Substitutions in a minibinder against a HEPN domain-containing protein

The target was a HEPN domain-containing protein from Intestinibacter sp.

Target sequence: MSRDLSLSKRTEESRDKRPSAVINFELDEIKNHFDENIMDIENQFEIIDKLDAEVDKEKIDCILRSQIVFLGSSLDFYFHEITKFGLMKIYDGIWEETTKYKNIEVKMSIVSEALRERESSEWFINFINKKYIEVTMMSWDSINSQLNLIGLNVQNIAKEAFFERGSSEKVKDKLKRRIGELYNRRNSIAHQFDRLHSDATRIEISKNIVIEFIEDIKKIVYAVHEDAKNKD

Starting binder sequence: DDDDEEEEARRALRELARQTDELARSSDENDRAIVALLRSFFRLLDRFERRFRRFRDGRRFFRGLMILAVRFIRILLS

Folding the sequences together gives this model.
Amino acid sequence: MSRDLSLSKRTEESRDKRPSAVINFELDEIKNHFDENIMDIENQFEIIDKLDAEVDKEKIDCILRSQIVFLGSSLDFYFHEITKFGLMKIYDGIWEETTKYKNIEVKMSIVSEALRERESSEWFINFINKKYIEVTMMSWDSINSQLNLIGLNVQNIAKEAFFERGSSEKVKDKLKRRIGELYNRRNSIAHQFDRLHSDATRIEISKNIVIEFIEDIKKIVYAVHEDAKNKD
Amino acid sequence: DDDDEEEEARRALRELARQTDELARSSDENDRAIVALLRSFFRLLDRFERRFRRFRDGRRFFRGLMILAVRFIRILLS
């Protein structure tokens, strides 16, 4: 009869009430989280326009630099959410496994937990959260790796984001370049504050630079969103 | 000492929020614009904190953002 860990598993059965929708946001909700952040960043331009461009230049530049940082954080958070979404779809058998997914390494102690909780995805959710807690997901290498991990098509995303008739730059090169430029600029801003004591020279910033970053990052995220929706 | 940096950043943010509330009493148009920007910063930080807390134990990702935000806010209040 049932003689194994049934008694020790009864508190585990209350996990059947765990809100999978709360843990696994729908794609539209993940995009909405990004859109909310972008709207708040974009609304700052109206406020910036109320400041005096000559008198308040240092404060305006500070706000513009902060917008790059918040944009980077918005992108990073989006990729954490979409990666977890894709991993859960693969774990649940809804999306096809990728080579990178099949090669995920799991310590035997975690395998033991998974075998004790075979009908729960809690061990896997905890595993991927812990695995990626320190990972920056706004660098090109990270974004490219995560897209391949969950089976999203990098070339299709690049084409959807950046294809323009007559452009000489290949769309995948532009995707890599714009992500890399944002990543490098965010790091420069973070390090510049760390080193302001010894360096009088700063990289110039302008409203147009920030607007162009926002526009390009929106194109990228919306292209990722559409590719994920097409996997169904 | 990452935990010490985080605690100091949170203490600084609470004090800066208090200073923002004090500045909000000004009738000066420039001060009102600065307050609106600071309110936007605090709203973004609060949203990131709630999202990181919900999805993962994202303490380290949020800590770095808090430290940078403290620096931005001090410049705006100077």

All structures and outcomes described here were computed, and none was measured experimentally.

1. The first design combined the binder substitutions R56S and I75Y, and was predicted to bind less well than the starting incumbent. Y75 kept isoleucine's contacts with target C62 and F193 and hydrogen-bonded to E58, while S56 only grazed the target. Binder R47 and S78 lost hydrogen bonds to target N37 and K59, which may have outweighed the gain.

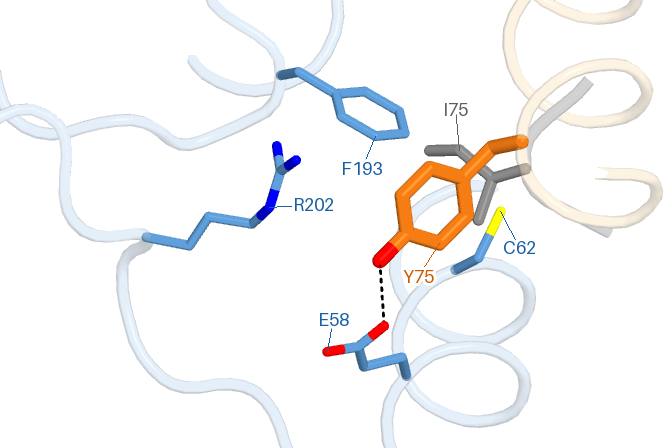
I75Y beside target E58, C62 and F193, with the old side chain gray, the new one orange and target residues blue. Dashes in these pictures mark polar contacts in a single prediction; the text follows the consensus of the predictions, so the two can differ.

2. With R51K and F61L, the predicted result was weaker binding. Lysine still lay against target H33 and F77 but lacked arginine's salt bridge to E36, perhaps because of its shorter reach. L61 gained contact with target H80, apparently without compensating.

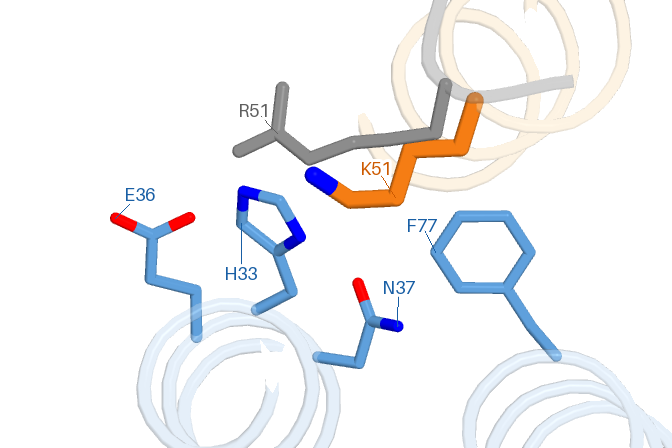
R51K with target H33, E36, N37 and F77.

3. What R71Y and F72M did to predicted binding was weaken it. Y71 retained target F193 and added L196, but M72 surrendered R65, V69 and I189. A flexible methionine probably filled this largely hydrophobic site less completely than the phenyl ring.

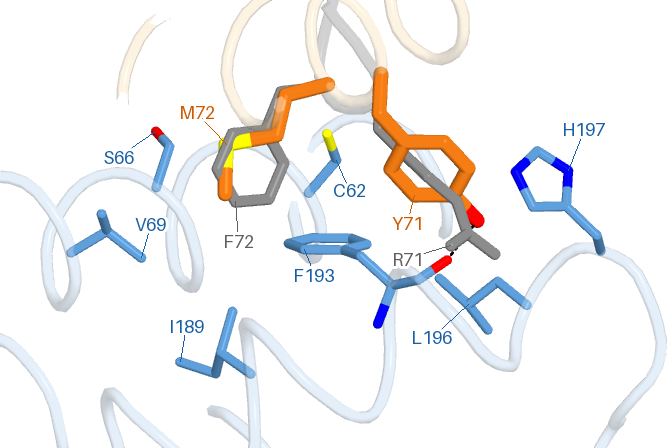
F72M and R71Y with target C62, S66, V69, I189, F193 and L196.

4. For L44R with F61L, the computed verdict was strongly destabilizing for binding. R44 kept target D40 and F70 but exchanged N37 for Q44, and L61 settled against D76 and F77. Binder R43 and R47 lost salt bridges to target D40 and E36. A charge placed against F70, forming no salt bridge itself, was a plausible cause.

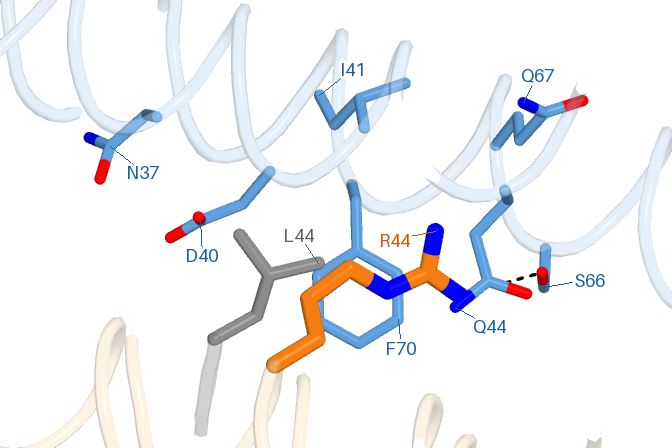
L44R with target N37, D40, Q44 and F70.

5. Introducing F52W and R56A improved predicted binding, and this design became the incumbent. The larger indole kept target F77 and extended to H80, which binder F55 now also reached. A56 replaced an unengaged arginine and brushed target N129 and I133. Broader aromatic contact offered a likely explanation, although the substitutions were not separated.

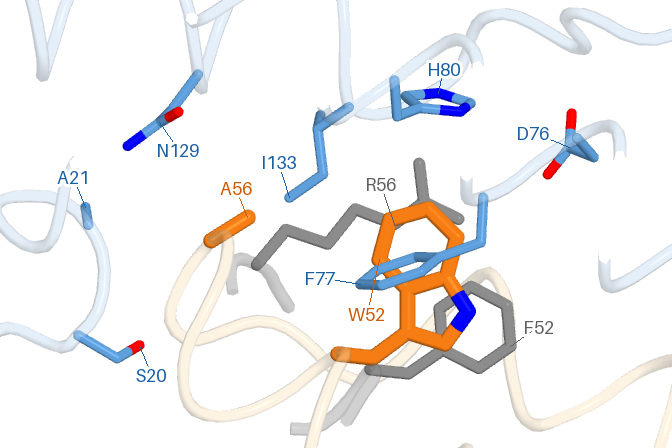
R56A and F52W with target F77, H80, N129 and I133.

6. The effect of R51S and W52F was to weaken modelled binding. Serine retained only target F77, forfeiting arginine's salt bridge to E36 and its contact and backbone hydrogen bond with H33. F52 no longer reached target H80. Both smaller side chains thus gave up contacts, and either could have contributed.

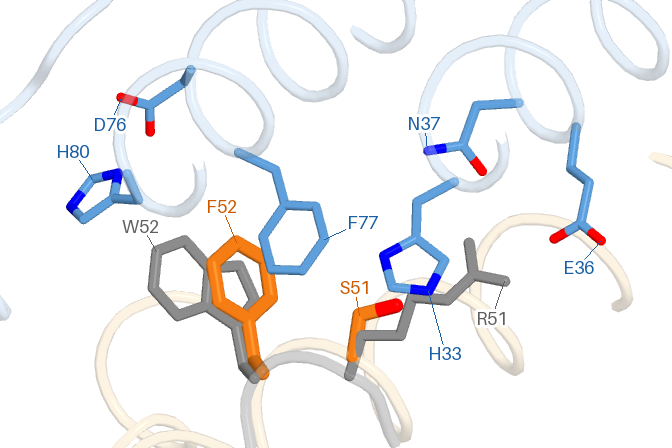
R51S and W52F with target H33, E36, F77 and H80.

7. The pairing of W52F with R53Y was predicted to destabilize binding. Y53 touched target S14, where arginine had made no lasting contact, but binder positions 52 and 55 both lost H80. A second decline involving the reversion supported tryptophan at 52, although binder R59 also approached the like-charged target R15.

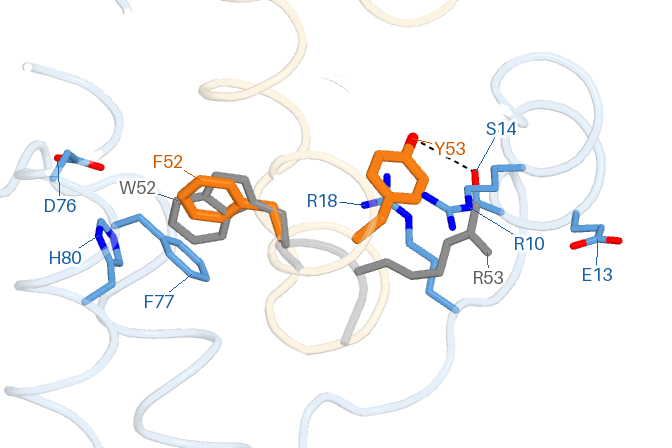
R53Y and W52F with target S14, F77 and H80.

8. When the binder took on R10L and I75Y, predicted binding hardly changed, and the incumbent stayed. L10 merely skimmed target L7. Y75 kept target C62 and traded F193 for K59, suggesting that tyrosine could be accommodated here without a clear advantage.

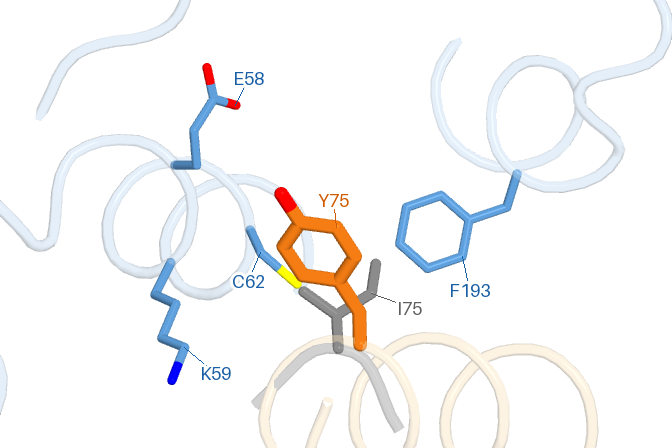
I75Y with target E58, K59, C62 and F193.

9. E6Q and F48M left expected binding essentially as it was, and neither was retained. Position 6 remained out of steady contact. M48 preserved target N37 and S73 while losing S74, so an aromatic ring appeared unnecessary there.

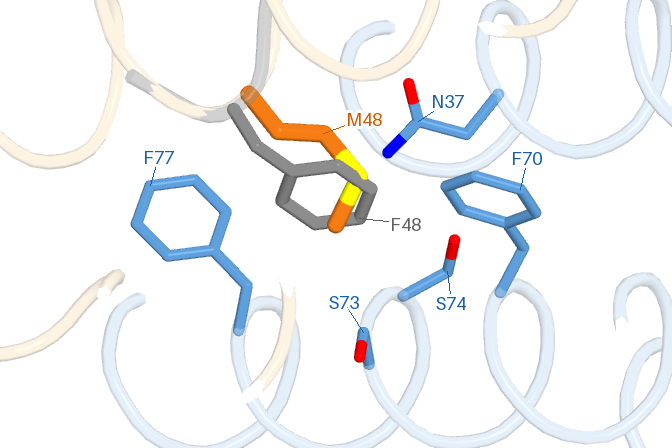
F48M with target N37, S73 and S74.

10. For R53W with F72Y, the prediction was strongly destabilizing. W53 met target R18, but Y72 held only C62, losing R65, S66, V69, I189 and F193. The added hydroxyl may have been too bulky or polar for this site, though the tryptophan could have shared responsibility.

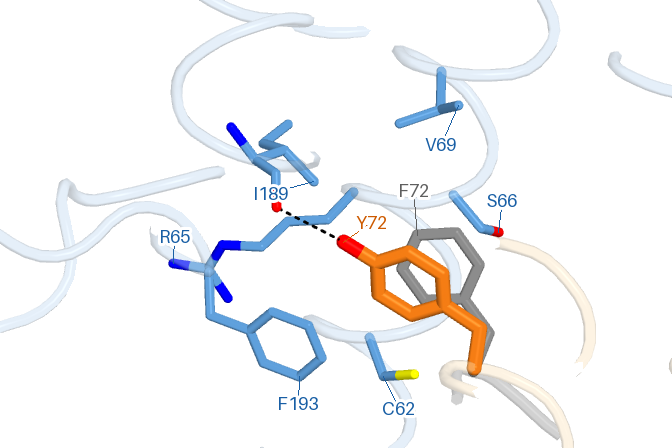
F72Y with target C62, R65, S66, V69, I189 and F193.

11. Combining R53W with L68F produced a large loss of predicted binding. W53 lay among target R10, R15 and R18. F68 left target A190 for S66, V69 and I189, while binder F72 lost V69, suggesting that the rings competed for space. Binder R59 again neared target R15, so crowding was not the only candidate.

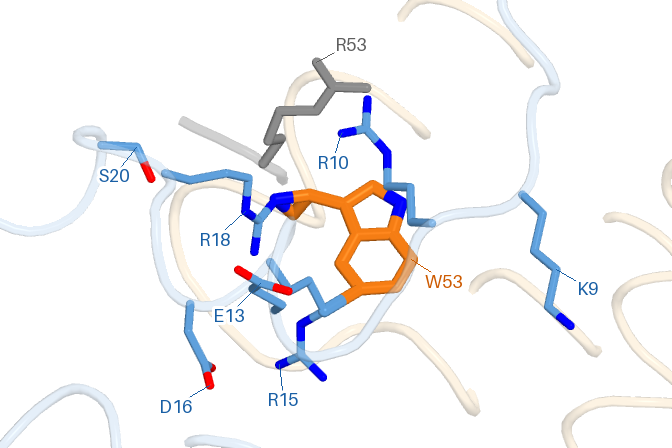
R53W with target R10, R15 and R18.

12. D46S and R54K left modelled binding about where it stood, and the incumbent remained. Neither new residue engaged the target steadily. The old R54 had only brushed target S20, A21, I23 and F25, contacts that appeared dispensable.

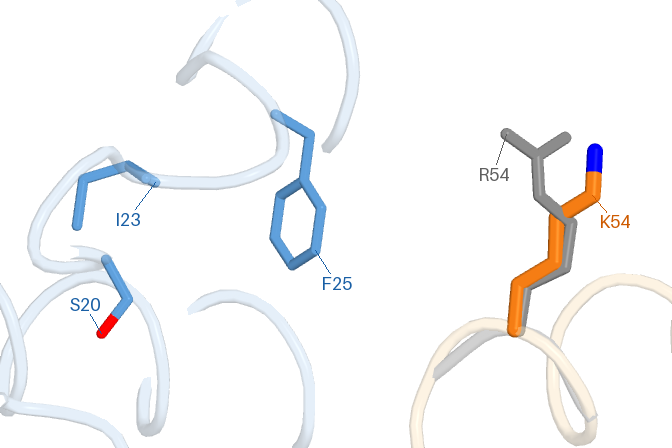
R54K with target S20, I23 and F25.

13. The verdict on A36G with F48I was a sharp fall in predicted binding. G36 nearly lost target I47, and I48 withdrew from S73 and S74, scarcely reaching N37. Binder R43 lost its salt bridge to target D40. Glycine and β-branched isoleucine both favor helices less than the residues they replaced, so helix 2 may have been disturbed.

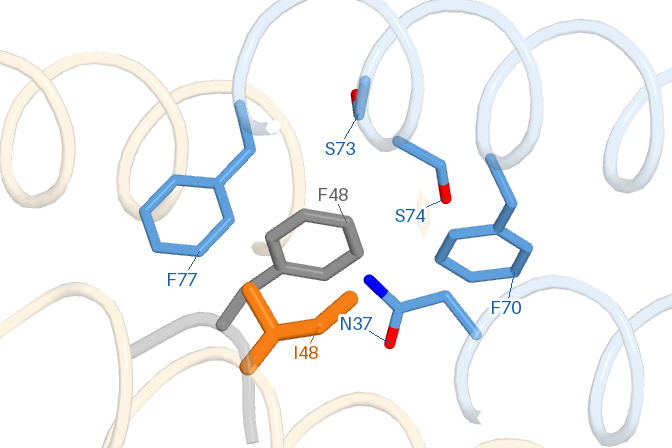
F48I with target N37, S73 and S74.

14. With F48Y and E49L, the computed result was a loss of binding. Y48 kept target S73 but lost N37 and S74, while position 49 stayed clear of the target. The hydroxyl may have fitted poorly, though an effect of removing the charge at 49 could not be excluded.

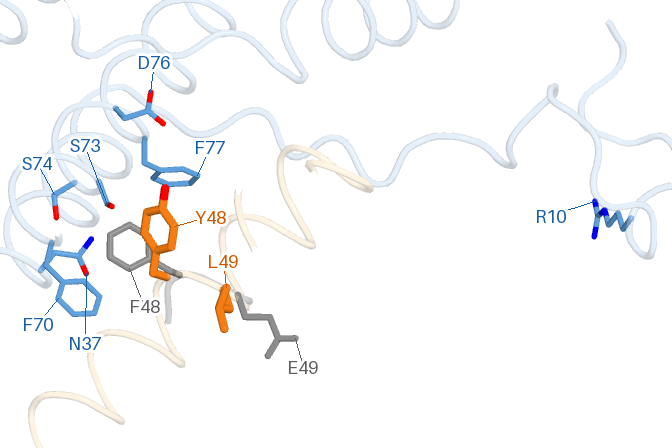
F48Y and E49L with target N37, S73 and S74.

15. What F41I and F61K did to predicted binding was strengthen it, making this design the incumbent. K61, in helix 3, exchanged phenylalanine's contact with target I133 for a salt bridge to D76 and contact with H80. I41 kept target F70 and traded S66 for I63, while binder L45 and F48 also reached F70. Charge pairing and better hydrophobic fit could both have helped.

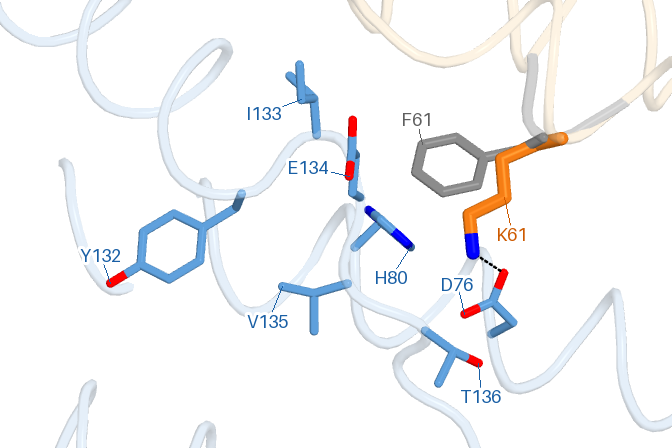
F61K with target D76, H80 and I133.

16. A33L and I75F proved about neutral for predicted binding and were not carried forward. L33 rested against target I47, K50 and L51, which alanine had only grazed. F75 kept target C62 and exchanged F193 for E58 and K59. Extra bulk at these positions brought no evident benefit.

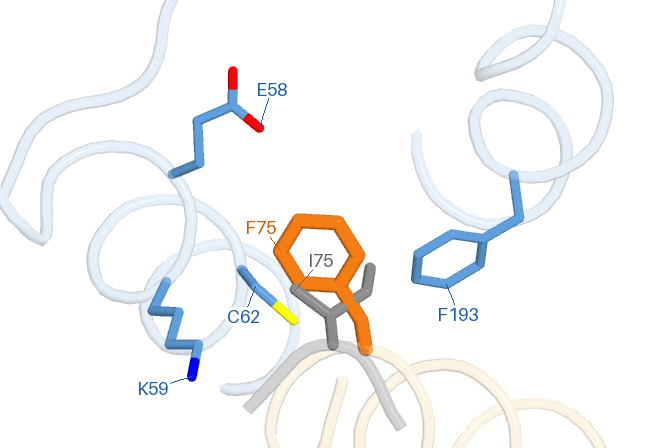
I75F with target E58, K59, C62 and F193.

17. Introducing F48A and A56T yielded little change in expected binding, and the incumbent stood. T56 touched target N129 as alanine had, whereas A48 lost N37, F70, S73 and S74. The contacts did not explain this tolerance, which cautioned against attributing the declines in designs 13 and 14 simply to lost contact at 48.

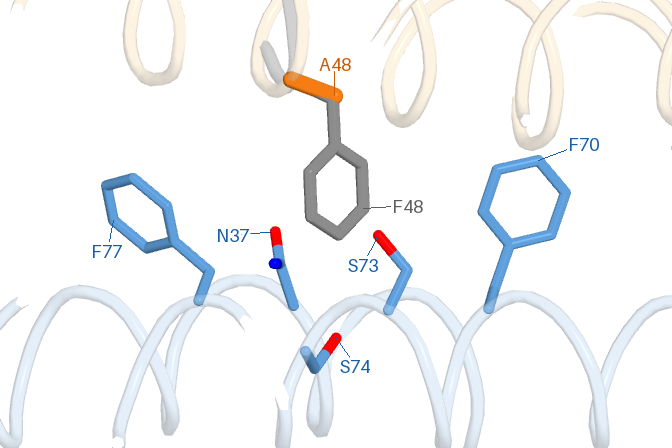
F48A with target N37, F70, S73 and S74.

The best design overall was design 15, carrying F41I, F52W, R56A and F61K. It was predicted to bind far better than the starting binder, with a confidently modelled interface.

Final binder sequence: DDDDEEEEARRALRELARQTDELARSSDENDRAIVALLRSIFRLLDRFERRWRRFADGRRKFRGLMILAVRFIRILLS

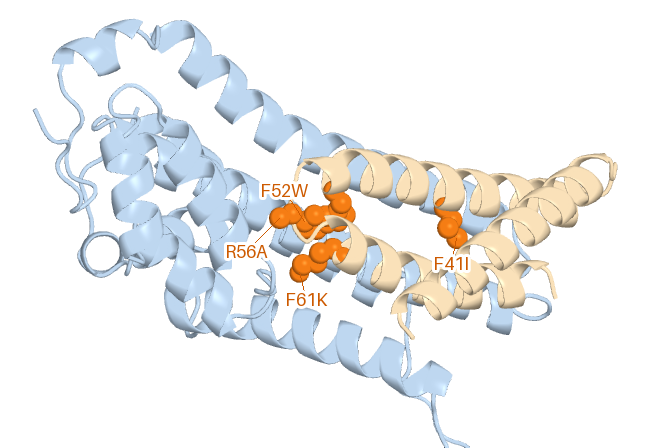
The final complex, with the target pale blue, the binder pale orange and side chains differing from the start as orange spheres.

The predictions favored a hydrophobic face spanning binder helices 2 and 3. Aliphatic L37, I41 and L44 covered target I47, I63 and F70, while phenylalanine at 72, flanked by L68, occupied the site formed by target C62, V69, I189 and F193. Tryptophan at 52, assisted by F55, covered target F77 and H80. Positive side chains were favored opposite acidic ones, with binder R47, R51 and K61 pairing with target D40, E36 and D76, respectively. Binder position 75 accepted isoleucine or phenylalanine, 56 alanine or threonine, and 48 phenylalanine, methionine or alanine.

Because substitutions came in pairs, the warnings remained inferences. The predictions argued against a charge at 44, methionine or tyrosine at 72, phenylalanine at 68, shorter side chains at 51 or 52, aromatics at 53, glycine at 36, and isoleucine or tyrosine at 48.